# Side-chain swaps in a minibinder against archemetzincin

The binder covers a largely hydrophobic surface of archemetzincin from a Candidatus Bathyarchaeota archaeon, formed by two β-strands, nearby loops and helices, and the C-terminal helix.

Target sequence: MIGLKDEVAAFLEDLKLHLKRIFPLADVGVVRVSISPLEKAYTPSRGQYNSTILLSLLKDELEGVEADRILAITSVDLYAQGLNFVFGEAQFPGRIALISLCRLKPEYYGEEDGELFKSRIRKEAVHELSHTLGLAHCPTLTCVMHFSNSIYDTDRKDDKPCQICYKTLWRALGE

Starting binder, 65 residues: MIKRYLVRIRNKKGRIVEGDLYVFEEYFTEEEIKELIKVAKRKLEKYDKDKKPFGIGAFVEPEIQ

Co-folded model of the target and the binder:
């Protein structure tokens, strides 16, 4: 096992290949990190974890990891201030992106579809990692940088930036 | 359409380094693609053994309640 539990194994290679296609010259490694105490981010009345607090904890725990950008993947349900939930959050700009599998799973919505699961993960991963590079939300509905209010918005958009956002991504990497 | 380019360059330490660069052809003209390849070569030229050109790593295994 190279990171999280068996559910990560279902999508890991697909995600690594996709990230290499989107982010020029990407080299994707996998490390397992335990964060303690996660309780600091937990909000019992919601049954959810505050993603901003989790990002802060991750910053401390991942300080020694040798990578330019870090995609953290969790299975717990996330929220941010002012939102009922989020699929992820990222430092903007910064080093660390966080995504949650919880609401990306087809099973959360009463379905089973391994390809849909992988598609949703690709979209959310690219979205949050792009924020670390300084890309803002995009008004184009099919751009991966479009803000998703629900899983429907995520399913409707592509797993890549639109032309304008992709040129912005390239400029960020060229600096 | 996605096109793959093999990018090879001699880095500052004299070693040959290479990588695959994928380009969405519908986003760029041929001239723009030439510029993207130059950007990729400059990035590889600055490659440090202790850091990767764009390293992505880390999974968090939080306790599920």
């Amino acid at each position: 096992m190279i990171g999280l539990k068996d559910e990560v194994a279902a999508f890991l290679e697909d995600l690594k290949l996709h990230l290499k296609r989107i982010f020029p010259l990407a080299d994707v490694g996998v490390v397992r990190v335990s964060i303690s105490p996660l309780e600091k981010a937990y909000t019992p009345s919601r049954g959810q974890y505050n993603s901003t607090i989790l990002l802060s904890l991750l910053k401390d725990e991942l300080e020694g990891v040798e990578a330019d950008r870090i995609l953290a993947i969790t299975s717990v349900d996330l929220y941010a201030q002012g939102l009922n939930f989020v699929f992820g959050e990222a430092q903007f700009p910064g080093r660390i992106a966080l995504i949650s599998l919880c609401r990306l799973k087809p099973e959360y919505y009463g379905e089973e579809d391994g390809e849909l699961f992988k598609s949703r993960i690709r979209k959310e991963a690219v979205h949050e990692l792009s924020h670390t590079l300084g890309l803002a939300h995009c008004p184009t509905l099919t751009c991966v940088m479009h803000f998703s209010n629900s899983i429907y918005d995520t399913d409707r958009k592509d797993d890549k930036p639109c032309q304008i956002c992709y040129k912005t991504l390239w400029r960020a990497l060229g600096e | 359409m996605i096109k793959r380019y093999l990018v090879r360059i001699r880095n500052k330490k004299g070693r040959i380094v290479e990588g695959d660069l994928y380009v969405f052809e519908e986003y760029f003209t041929e001239e723009e693609i030439k510029e993207l390849i130059k950007v990729a070569k400059r990035k590889l030229e600055k490659y440090d053994k202790d850091k990767k050109p764009f390293g992505i790593g880390a999974f968090v295994e939080p306790e599920i309640q």

All structures and binding outcomes described here are computed predictions, not measurements. Each variant is built on, and compared with, the best design so far, called the current lead.

## The third binder strand and its surroundings

For binding to the target, A58L is predicted to be beneficial, and it is carried forward. In the binder's third strand, alanine touches only target L62. Leucine instead reaches target L15, K16, V28 and L71, and its backbone pairs with G29 and V31. Binder F59 also changes partners, suggesting that the strand resettles as leucine fills a mostly nonpolar site.

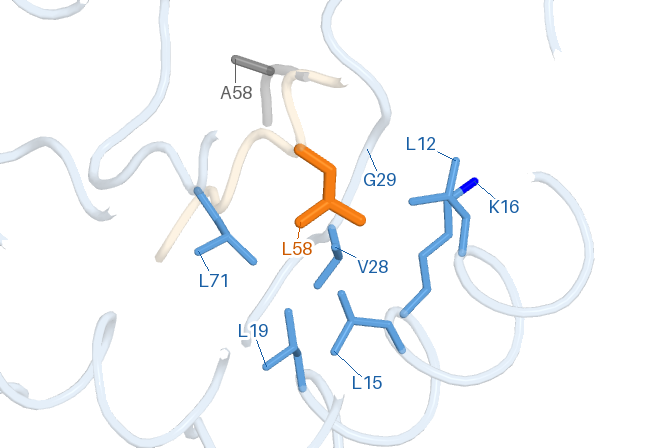
A58L, with the old side chain in gray, the new one in orange, and target residues including L15, V28 and L71 in blue. Each close-up shows one of several predicted models, with close polar atoms joined by dashes; the description keeps to bonds found in a majority of the models.

The computed verdict on D20F with A40F is a large loss. In the second strand, position 20 gives up a faint contact with target L25, while helix position 40 rests against L25 before and after. The two rings add bulk without finding new partners, but the contacts do not explain so large a drop.

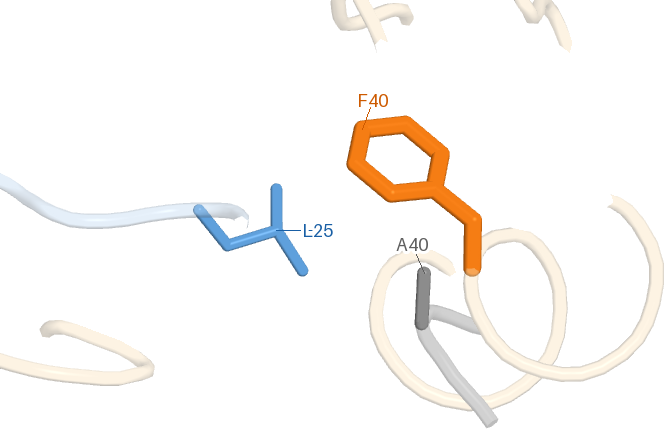
A40F beside target L25.

I56L is modelled as unfavorable for binding. This third-strand residue keeps its backbone bonds but trades target F23 for R69 and I70, and binder F54 loses target D68 and L133. Isoleucine, branched close to the backbone, may fit the site better.

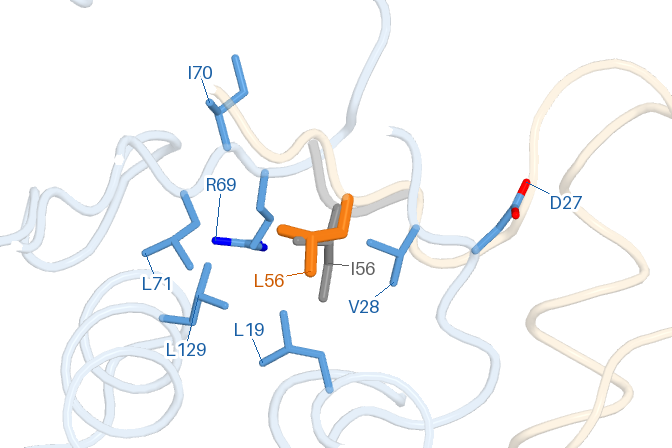
I56L among target L19, V28, R69, I70 and L129.

G57K seems to enhance predicted affinity and joins the current lead. Backbone pairing with target R69 and L71 persists, while lysine adds packing against A67 and a hydrogen bond to the E66 backbone. Replacing a flexible glycine may also steady the strand.

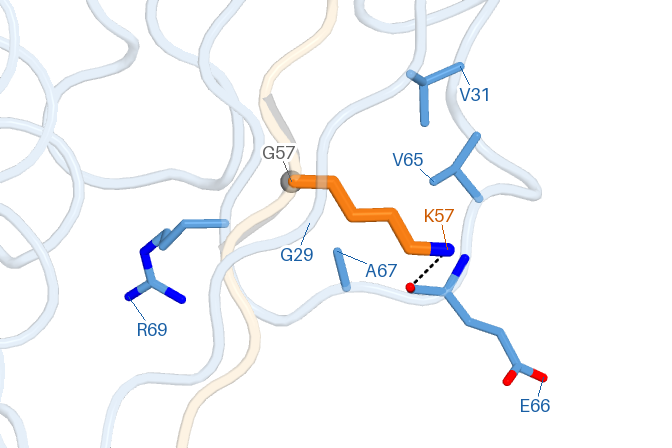
G57K near target E66, A67 and R69.

In the calculations, F59I appears neutral, and it is not adopted. Phenylalanine touches target V31, V33, L62, V65 and I70, whereas isoleucine retains only V31. Backbone bonds to target L71 and I73 survive and may matter more here than the ring.

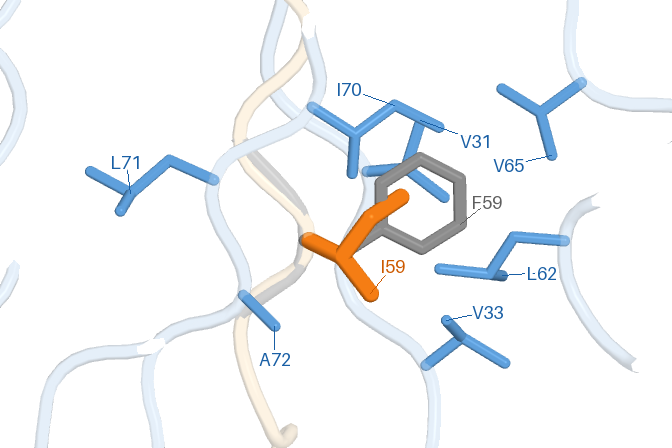
F59I with target V31, V33, L62, V65 and I70.

## Contacts around the target's C-terminal helix

Together, I9V, F24Q and G55L are expected to weaken the complex. Binder position 9 makes no lasting contact in either form. Q24 hydrogen-bonds to target K160 but loses the ring's contact with I22, and binder E26 loses its salt bridge to K160. Binder L55 keeps its backbone bonds and adds contact with target D27 and A67. No single swap can be blamed.

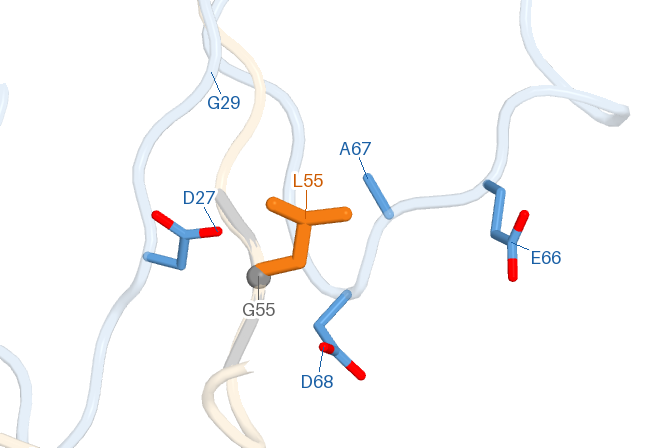
G55L beside target D27, A67 and D68.

The combination of I2W, F24P and K52L is predicted to benefit binding and becomes the current lead. In the first strand, isoleucine touches only target R21, while tryptophan also spans I22, K160 and Y166. Binder F24 previously covered those three, and proline keeps only Y166. In the loop before the third strand, L52 extends contact from target D27 to L25 and A26, and binder F54 gains a backbone bond to L25. Tryptophan may fill the space that phenylalanine vacates, although the three contributions cannot be separated.

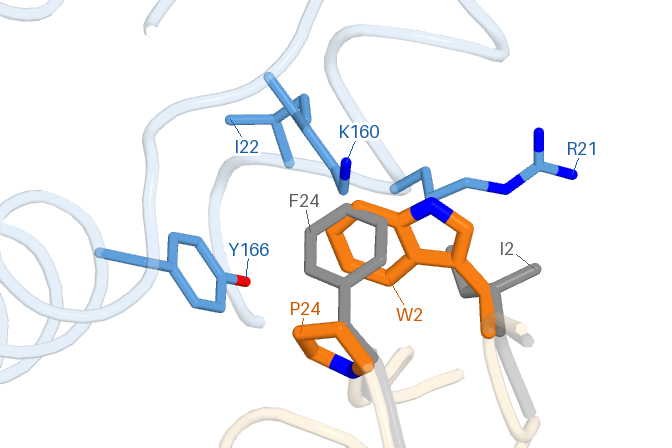
I2W and F24P with target R21, I22, K160 and Y166.

For Y27D, the modelled result is a large loss. This loop tyrosine lies against target K160, C162, Q163 and Y166 and hydrogen-bonds to the P161 backbone. Aspartate stays on Q163 and forms a salt bridge with K160, but loses the rest. A charge pair is apparently a poor substitute for a fitted ring and its hydroxyl.

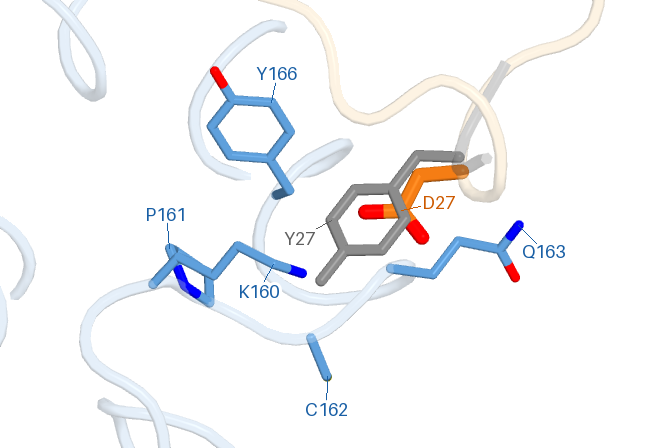
Y27D with target K160, P161, C162, Q163 and Y166.

## Along the paired strands

E61V is computed to be neutral for binding, so glutamate stays. Just past the third strand, it hydrogen-bonds to target T74 and the S75 backbone. Valine loses those bonds and contact with target I35, but gains packing on target L58 and I73. The polar losses and nonpolar gains may roughly cancel.

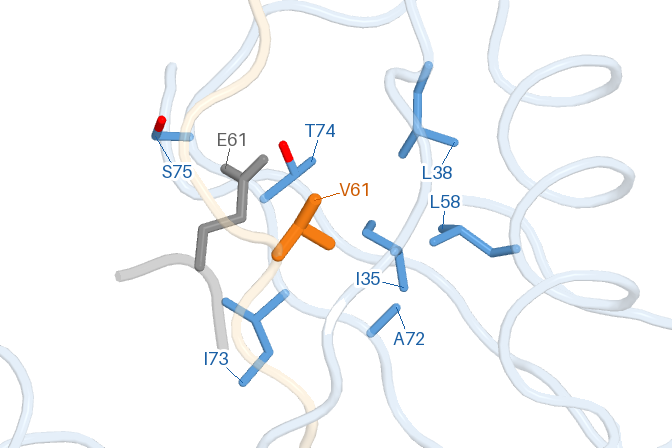
E61V near target I35, L58, I73, T74 and S75.

Combining L52Y, I56V and K57E seems to diminish predicted affinity sharply. Y52 loses target L25 and A26, and the shorter V56 exchanges target F23 and V28 for L129. E57 moves from target E66 and A67 to G29 and V31. Its negative charge may suit the neighborhood of target E66 and D68 poorly, but any of the swaps could contribute.

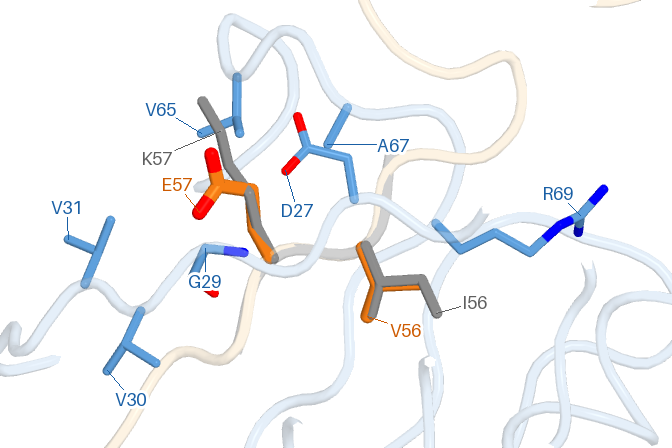
K57E and I56V with target D27, G29, V31 and A67.

In the model, I56L with K57A appears to compromise binding severely. Leucine again loses target F23, and alanine gives up E66 and A67 to touch V31. Binder L52 and F54 also lose their contacts with target L25. The drop exceeds that of I56L alone, hinting that lysine matters, though the current lead has changed in between.

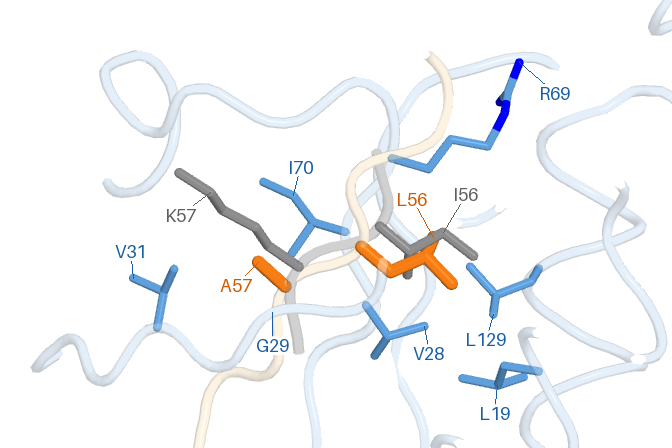
I56L and K57A among target L19, V28, V31, R69 and L129.

## The binder's first strand and the hydrophobic center

W2Y is expected to weaken the complex. Tyrosine keeps target R21 but loses I22, K160 and Y166. This single swap suggests that the larger indole is needed to bridge the two target segments.

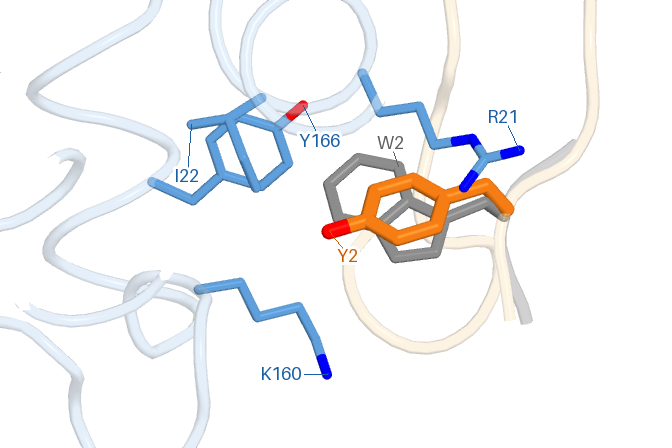
W2Y beside target R21, I22, K160 and Y166.

G19A with F59I is predicted to be beneficial, and both are carried forward. In the second strand, A19 only grazes target L25, which binder A40 and K43 now touch too. I59 keeps its backbone pairing but packs only against target I70, and binder K57 loses its bond to target E66 while reaching V31. The earlier neutral result for F59I points toward alanine, perhaps through a stiffer strand, but G19A is not tested alone.

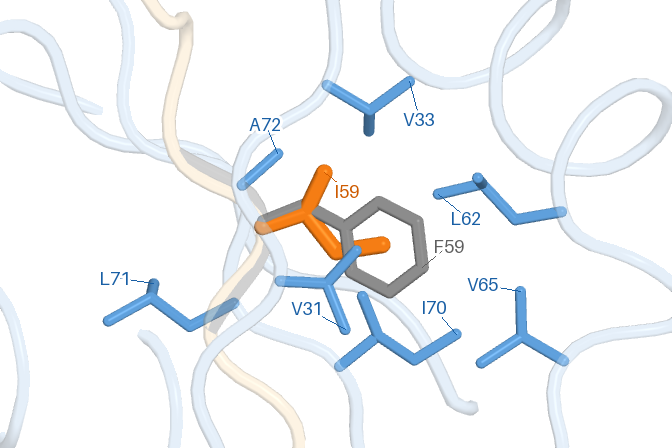
F59I with target V31, V65, I70 and L71.

The predicted verdict on F54Y, I56L and I64V is a loss. Y54 hydrogen-bonds to the backbone of target L173 but leaves F23, A26, D68, R69 and L133. L56 once more loses target F23. Near the binder's C-terminus, V64 drops all of isoleucine's contacts, including target F11, I73 and L101. Each swap gives up hydrophobic contact, so each is a plausible cause.

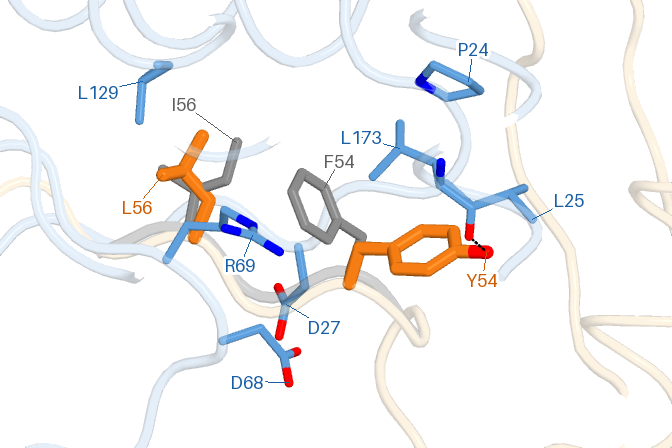
F54Y and I56L with target L25, D27, R69, L129 and L173.

## The loop before the binder helix and the start of the third strand

E26D, Y27R and K57A together are modelled as strongly unfavorable for binding. D26 forms a salt bridge with target K160 and R27 with target D158. However, arginine loses target Y166 and sits close to the like-charged K160, while A57 loses target V65 and A67. The new salt bridges apparently fail to offset these changes.

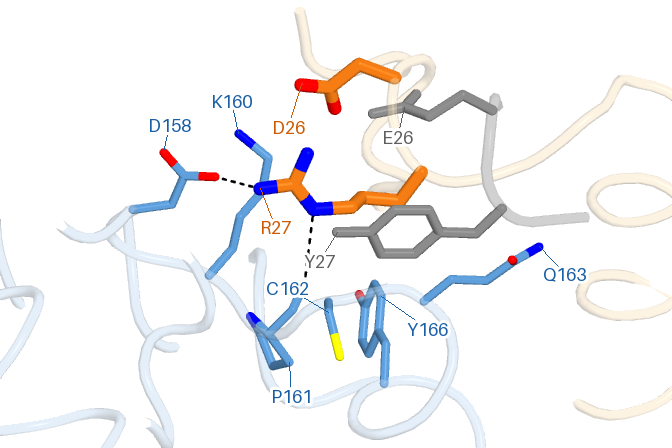
Y27R and E26D near target D158, K160 and Y166.

F54H seems to lower computed affinity. Histidine preserves the backbone pairing and adds a hydrogen bond to target R69, but loses A26 and L133. As with tyrosine, a more polar ring may be ill suited to this largely hydrophobic pocket.

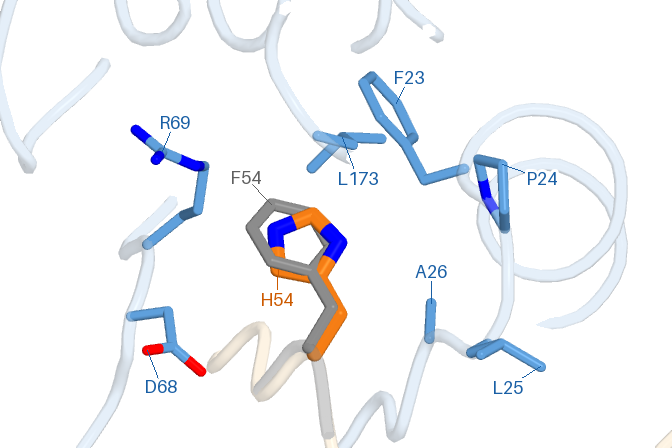
F54H among target F23, A26, D68, R69 and L173.

According to the predictions, F28L appears to compromise binding. Phenylalanine rests on target Y166 and K167, which leucine only brushes, and neighboring binder Y27 loses contacts with target K160 and K167. The ring probably helps hold the loop against the target helix.

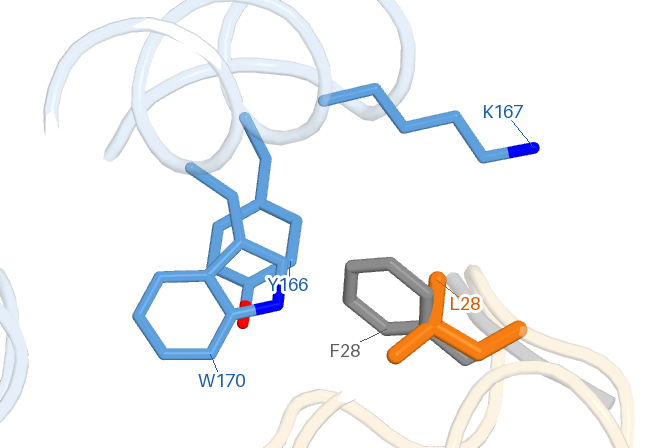
F28L beside target Y166, K167 and W170.

## The whole interface

The best design carries I2W, G19A, F24P, K52L, G57K, A58L and F59I. It is predicted to bind far better than the starting binder, and its interface is modelled with confidence.

Final binder: MWKRYLVRIRNKKGRIVEADLYVPEEYFTEEEIKELIKVAKRKLEKYDKDKLPFGIKLIVEPEIQ

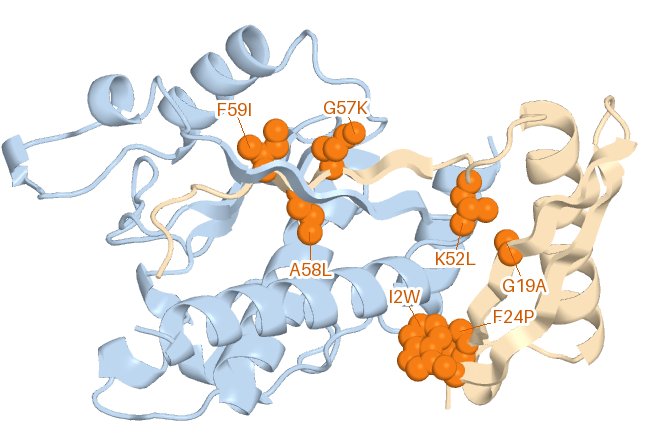
The final complex, with the target in pale blue, the binder in pale orange, and side chains that differ from the start as orange spheres.

The predictions favor a binder strand that pairs with target strands on both sides. Along it, they prefer phenylalanine at 54, isoleucine at 56 against target F23, lysine at 57 and leucine at 58. Positions 59 and 61 are more tolerant, accepting isoleucine and valine respectively. Around target Y166, they favor large aromatic side chains: binder W2, Y27 and F28. Binder A19, P24 and L52 are supported only in combination with other swaps.

The predictions argue against shrinking those aromatic residues, placing leucine at 56 or a polar ring at 54, and trading the tyrosine at 27 for a charged residue, even when a salt bridge forms.